# Mutating a minibinder against a Streptomyces DUF4240 protein

The target, a DUF4240 domain-containing protein from Streptomyces: MNEDTFWQLIDACTPTGPDPDSERLAAALTEHLARSPVYMVTGFAEQLSWALYRLDRKELGQGLSGDSFLSTRCAVVAAGREVFDGVLRNPSAFAPFATDLV

The starting design, a 79-residue minibinder: MLSLFMKMLFEVFEKKYSGKKAVKKAVKKAKKKAEKTGPKKKYKKMRKHYKYASKIIEKGEIDEEEIAEALLEFLLSII

Folding the sequences together gives this model.
Amino acid sequence: MNEDTFWQLIDACTPTGPDPDSERLAAALTEHLARSPVYMVTGFAEQLSWALYRLDRKELGQGLSGDSFLSTRCAVVAAGREVFDGVLRNPSAFAPFATDLV
Amino acid sequence: MLSLFMKMLFEVFEKKYSGKKAVKKAVKKAKKKAEKTGPKKKYKKMRKHYKYASKIIEKGEIDEEEIAEALLEFLLSII
Repeated sequence: MNEDTFWQLIDACTPTGPDPDSERLAAALTEHLARSPVYMVTGFAEQLSWALYRLDRKELGQGLSGDSFLSTRCAVVAAGREVFDGVLRNPSAFAPFATDLV
Repeated sequence: MLSLFMKMLFEVFEKKYSGKKAVKKAVKKAKKKAEKTGPKKKYKKMRKHYKYASKIIEKGEIDEEEIAEALLEFLLSII
């Protein structure tokens, strides 16, 4: 699985409607990947790990525990390619995903 | 704590290998270990383990225990 296919799958599985959440995305990805060949599953996991690694930067993780930093990076990836690329270009875009308070 | 995507990946493998007891045990063991272990930062080492485990898993002709061991290594490398 290449990077383009990874982001296309996330986009295809992103909930449409008034109440998108990460659990609905995870459920849709689960259903799709469970019906896919194993090489699609392992390829997705590699691309996911690569994306999370690219966000594993000290300037993004300041003031966050290890668990909070991972959860925030996952939220950025779950928000899609445009959000992910935006955070890489402008680290200040990362902080809203780390906030538990609205 | 398990990330959203790790929970998803564990569930995918549990569904794909539902009839293989050794694989189900390996997935359960990896899930428990991931809940106790913090995030890993060693992408290069993880990529090496990923490629090895993926090759074993993708062959499909390997016995249940070998698949279970490869799956455990793969799941632990992406944590």

The site was largely helical. The binder's first helix laid Phe5, Met8 and Val12 against a hydrophobic patch that included the target's Leu29, Leu33, Val41, Phe44 and Leu48. A binder loop and the third and fourth helices covered a more polar stretch around the target's Thr42, Glu46 and Ser49.

Every structure and outcome here was predicted by computer, and none was tested experimentally. Each variant was built on, and compared with, the best design so far.

## L4M

Predicted affinity barely moved with L4M, in the binder's first helix. Leucine had rested against the target's Ser22 and Ala26. Methionine kept Ser22 and traded Ala26 for Leu25 and Ala78, apparently an even exchange of hydrophobic contacts. Leu4 stayed.

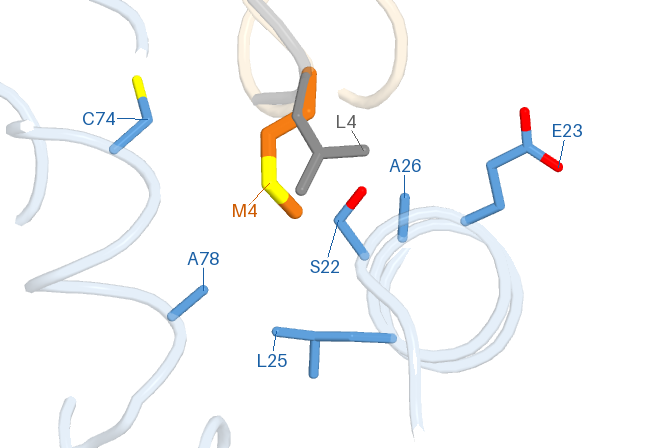
L4M near the target's Ser22, Leu25, Ala26 and Ala78, with the old side chain gray, the new one orange and target residues blue. Here and below, any dashes link polar atoms that lie close in one sampled model; the text goes by what most predictions agree on, which may be fewer bonds.

## E58D

E58D, in the third helix, was predicted to be harmless. The shorter aspartate still touched the target's Tyr39 but lost glutamate's hydrogen bond to Thr42, suggesting that this bond was worth little. With nothing gained, Glu58 remained.

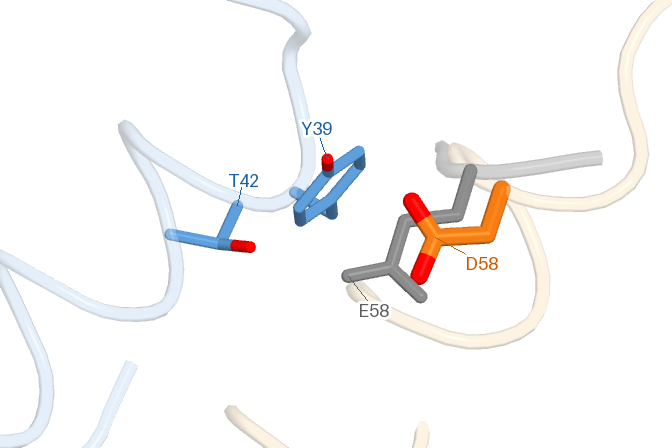
E58D beside the target's Tyr39 and Thr42.

## S3T and Y43F

Mutating two loop residues together, S3T and Y43F, increased predicted affinity. Threonine kept serine's contact with the target's Leu70 and added Cys74. At binder position 43, tyrosine had lain against the target's Ser49, Trp50 and Tyr53, whereas phenylalanine met Leu48, Ser49 and Leu52.

An added methyl group and a deleted hydroxyl could both suit these nonpolar neighbors, though neither mutation can be credited alone. The pair was carried forward.

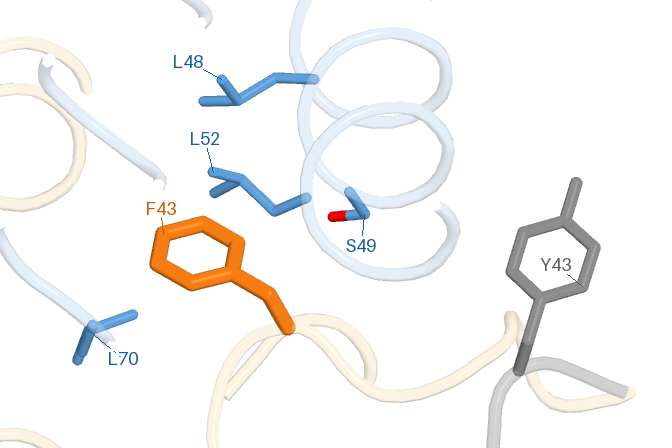
Y43F among the target's Leu48, Ser49, Leu52 and Leu70, with the old binder overlaid on the new pose.

## E58S

With E58S, predicted affinity held steady. Serine only grazed the target's Val38, Tyr39 and Thr42, giving up glutamate's packing and hydrogen bond. The binder's Ser54 formed its own hydrogen bond to Thr42, which may have compensated. The mutation was not kept.

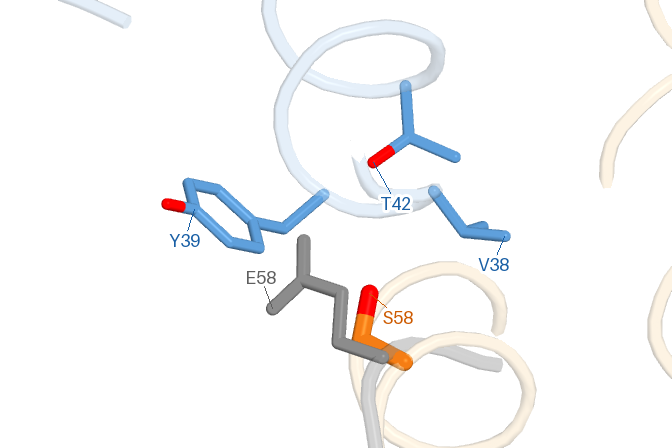
E58S with the target's Val38, Tyr39 and Thr42.

## I57R

Predicted affinity fell with I57R, in the third helix. Isoleucine had packed against the target's Val38, while arginine instead formed a salt bridge with Glu46. The binder's Met1 and Lys42 also lost touch with the target's Leu70. The new charge pair apparently did not repay the lost packing, so Ile57 stayed.

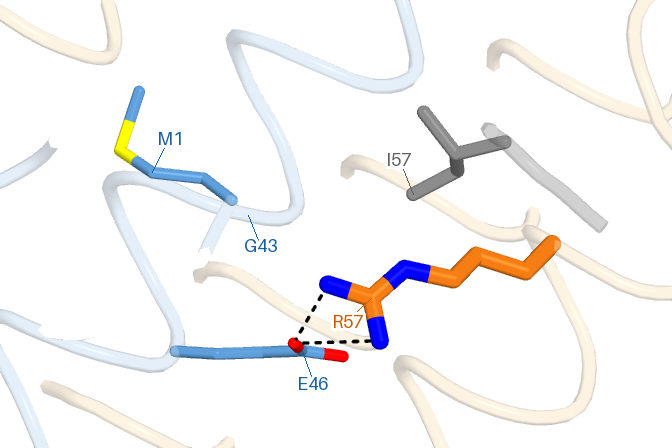
I57R near the target's Met1, Gly43 and Glu46, with the old binder overlaid on the new pose.

## L4I

L4I made no real difference to predicted affinity. The branched isoleucine kept leucine's contacts with the target's Ser22 and Ala26 and added Glu23. This spot seemed indifferent to the exact shape of a medium-sized hydrophobic side chain, and leucine was retained.

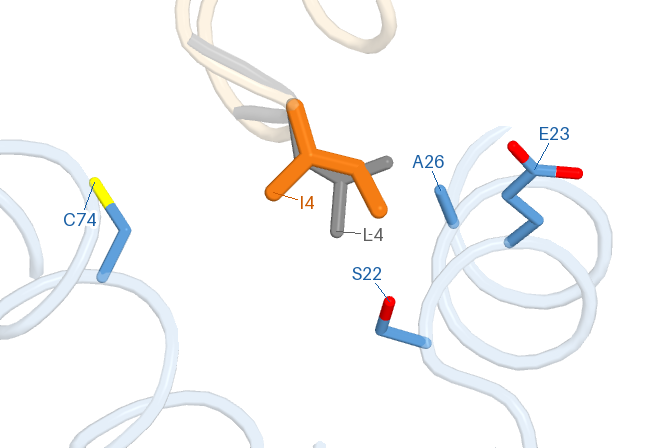
L4I beside the target's Ser22, Glu23, Ala26 and Cys74.

## V12F

V12F, in the first helix, sent predicted affinity sharply down. Valine had nestled against the target's Thr30, Leu33 and Val41. With phenylalanine, the binder could not be placed reliably, so its new contacts were unknown. The ring was probably too large for the space, and the variant was dropped.

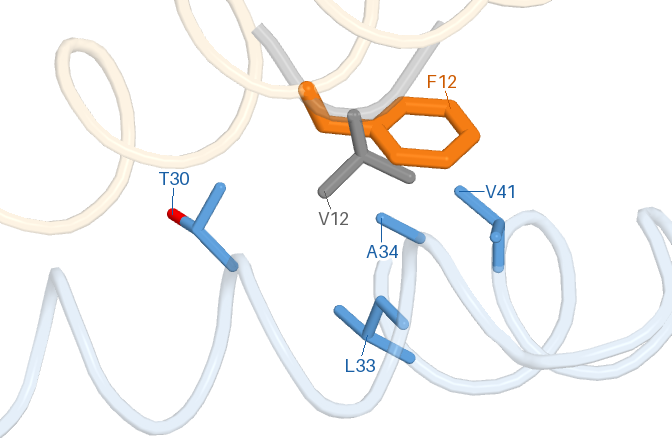
V12F with the target's Thr30, Leu33, Ala34 and Val41.

## E11G

The neighboring mutation E11G was predicted to be harmful. Glutamate had leaned on the target's Thr30, which glycine hardly reached. Glycine also tends to destabilize helices, so it may have loosened this central part of the interface. Glu11 was kept.

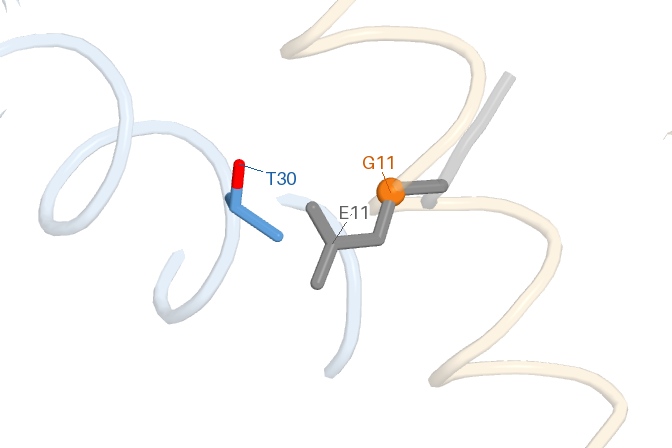
E11G next to the target's Thr30.

## E58K

Reversing a charge with E58K left predicted affinity essentially unchanged. Lysine made no lasting contact, abandoning the target's Tyr39 and Thr42. Together with the aspartate and serine variants, this suggested that neither charge nor length mattered much here. Glutamate again stayed.

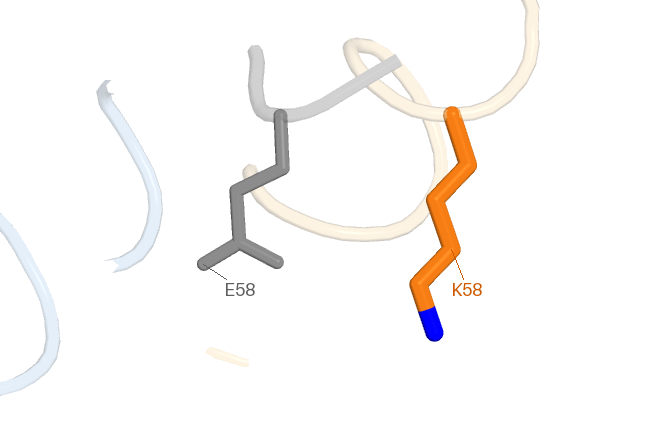
E58K, with the old binder overlaid on the new pose and no target residue close enough to draw.

## S54K

Predicted affinity rose sharply with S54K, in the third helix. Serine had touched only the target's Thr42. Lysine kept that contact, lay along Glu46 and formed a salt bridge with it.

Arg57 had paired with the same target glutamate, but at the expense of its position's original packing. Lys54 added the charge pair while preserving its own, which may explain the difference. This became the best design so far.

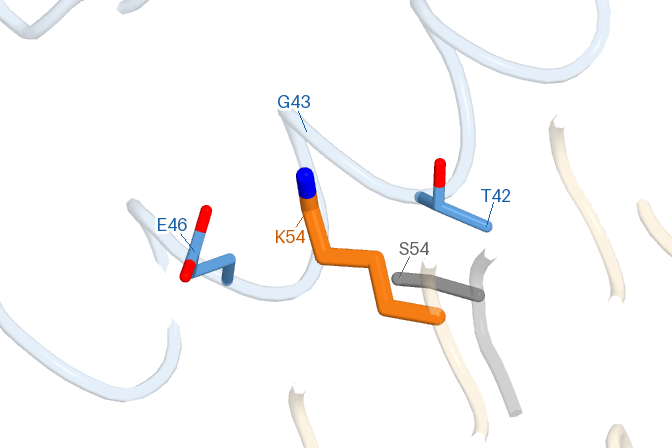
S54K beside the target's Thr42, Gly43 and Glu46.

## A26E

A26E, in the binder's second helix, caused a large decrease in predicted affinity. Neither alanine nor glutamate had a stable contact with the target, so direct contacts did not explain it. A larger, charged side chain might have disturbed the binder's own fold. The mutation was discarded.

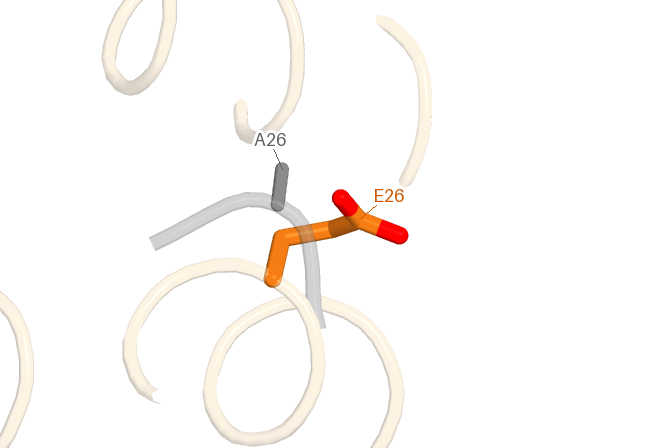
A26E in the binder, with no target residue close enough to draw.

## Y17W

Enlarging a ring in the first helix with Y17W lowered predicted affinity greatly. Tyrosine had only brushed the target's Val38, and tryptophan packed against it. Elsewhere, however, the binder's Met46, Lys54 and Ile78 lost packing against the target's Trp50, Glu46 and Ala45, respectively. The extra bulk may have nudged the binder out of position. Tyr17 stayed.

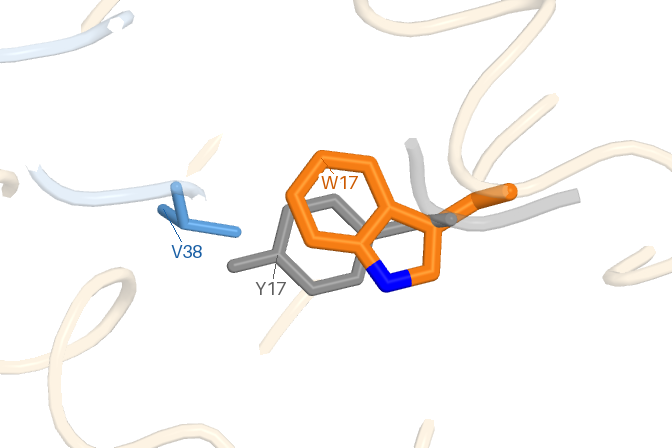
Y17W next to the target's Val38.

## M8W

M8W, also in the first helix, was predicted to be very harmful. The flexible methionine had fitted among the target's Ala26, Leu29, Thr30 and Phe44. Tryptophan yielded no trustworthy binding arrangement, probably because its rigid double ring overfilled the space. Met8 was retained.

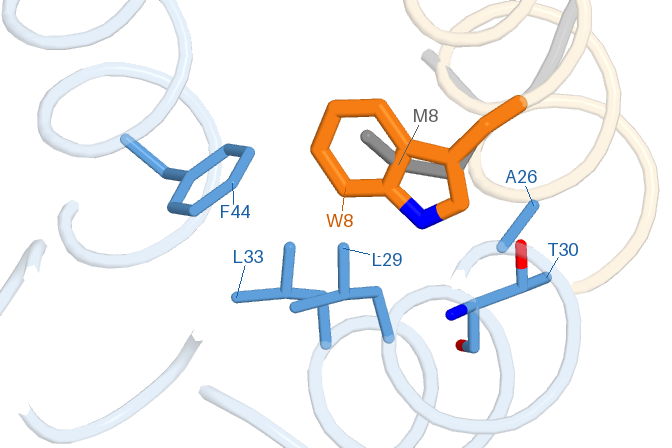
M8W with the target's Ala26, Leu29, Thr30, Leu33 and Phe44.

## R47H

The loop mutation R47H increased predicted affinity. Arg47 had paired with the target's Glu46 in the starting design, but by now it had no persistent target contact, and histidine had none either. The contacts left the gain unexplained, though an effect on the loop's shape was possible. His47 was carried forward.

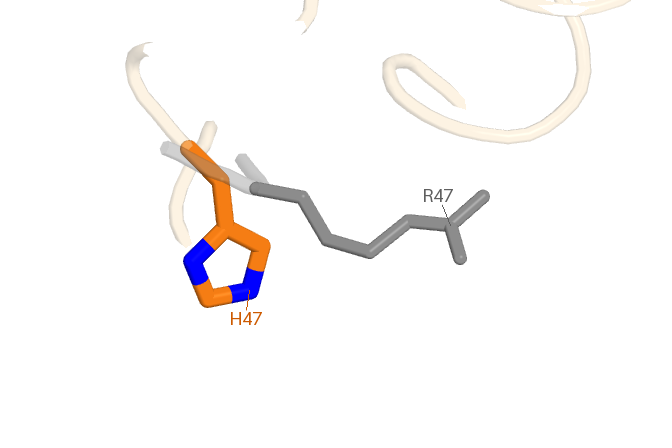
R47H, with no target residue close enough to draw.

## Y50M and I78F

Combining Y50M in the third helix with I78F in the fourth made predicted affinity fall steeply. Methionine touched the target's Glu46 and Ser49 but lost tyrosine's hydrogen bond to Glu46. Phenylalanine kept isoleucine's packing on the target's Ala45 and Ser49, exchanged Glu46 for Leu48, and lost a backbone hydrogen bond to Ser49. This variant could not separate the two effects, and neither mutation was kept.

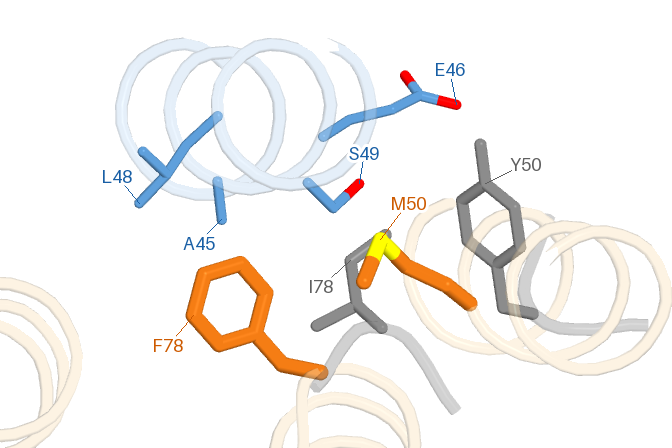
I78F and Y50M near the target's Ala45, Glu46, Leu48 and Ser49.

## Y50M

On its own, Y50M brought a large fall in predicted affinity. Methionine still packed against the target's Glu46 but had no hydroxyl to donate a hydrogen bond, pointing to that bond, and perhaps the ring, as important. This mutation could account for the preceding result, leaving the effect of I78F unknown. Tyr50 stayed.

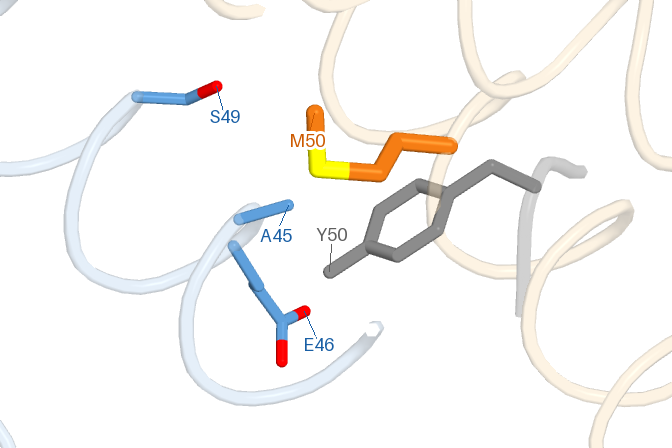
Y50M beside the target's Ala45, Glu46 and Ser49.

## F43Y and K54T

Predicted affinity decreased sharply with F43Y and K54T together. The restored tyrosine kept the target's Ser49 but left Leu52 and Leu70 for Tyr53. Threonine touched the target's Tyr39 and hydrogen-bonded to Thr42, but lost lysine's salt bridge with Glu46. Either change could have contributed, although the S54K result made the missing salt bridge a likely factor. Both were discarded.

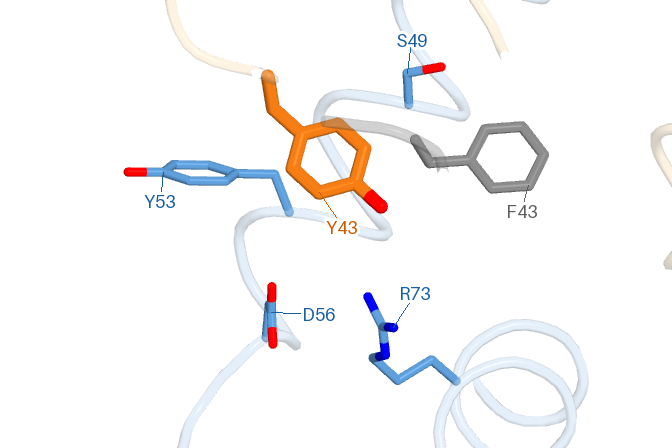
F43Y near the target's Ser49, Tyr53, Asp56 and Arg73, with the old binder overlaid on the new pose.

## K29I and M46N

K29I and M46N together were predicted to be harmful. Binder position 29, in the second helix, stayed clear of the target with either residue. In the loop, methionine had packed against the target's Glu46, Ser49 and Trp50, while the shorter, polar asparagine held none of them. That loss was a plausible cause, but K29I could have contributed. Neither was kept.

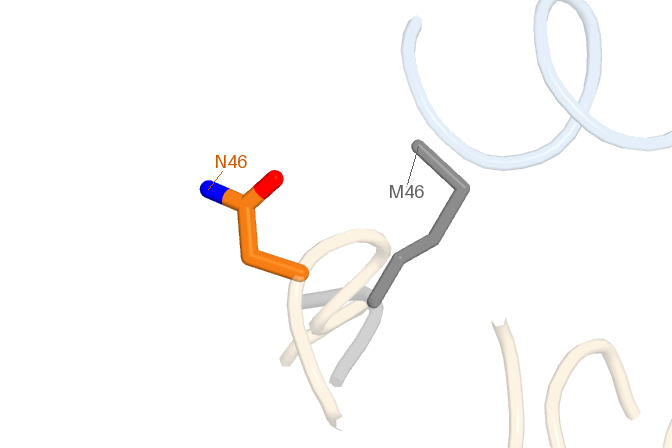
M46N, with the old binder overlaid on the new pose and no target residue close enough to draw.

## What this target wants from a binder

The best design overall carried S3T, Y43F, R47H and S54K: MLTLFMKMLFEVFEKKYSGKKAVKKAVKKAKKKAEKTGPKKKFKKMHKHYKYAKKIIEKGEIDEEEIAEALLEFLLSII

Its predicted affinity was far higher than the starting design's, and its interface was modelled with confidence.

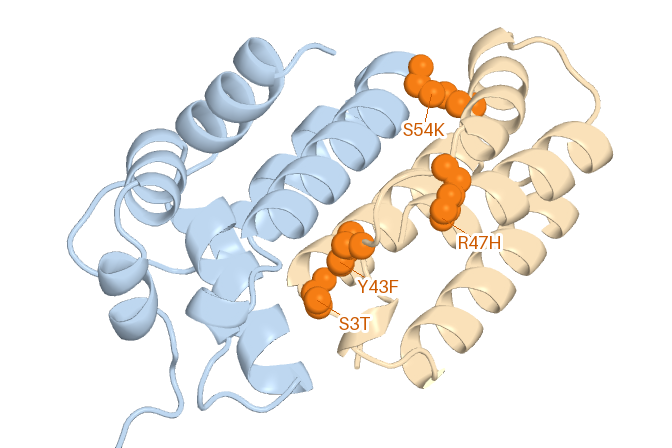
The final complex, with the target pale blue, the binder pale orange and side chains that differ from the start as orange spheres.

The predictions favor a closely fitting first helix on the target's hydrophobic patch, with a flexible methionine at binder position 8 and a small valine at 12. The binder's Phe5 also sat against this patch, though it was never varied. At the target's Glu46, they favor a hydrogen-bonding tyrosine from binder position 50 and a positively charged lysine from 54.

Hydrophobic packing from the binder's Ile57 and probably Met46 is worth preserving. Thr3 and Phe43 were favored as a pair, and His47 for reasons that remained unclear. Binder position 4 accepted other medium-sized hydrophobic residues, and 58 tolerated acidic, basic and small polar ones.

The predictions argue against bulkier aromatic side chains at binder positions 8, 12 and 17, glycine at 11, glutamate at 26, and arginine at 57 despite its salt bridge.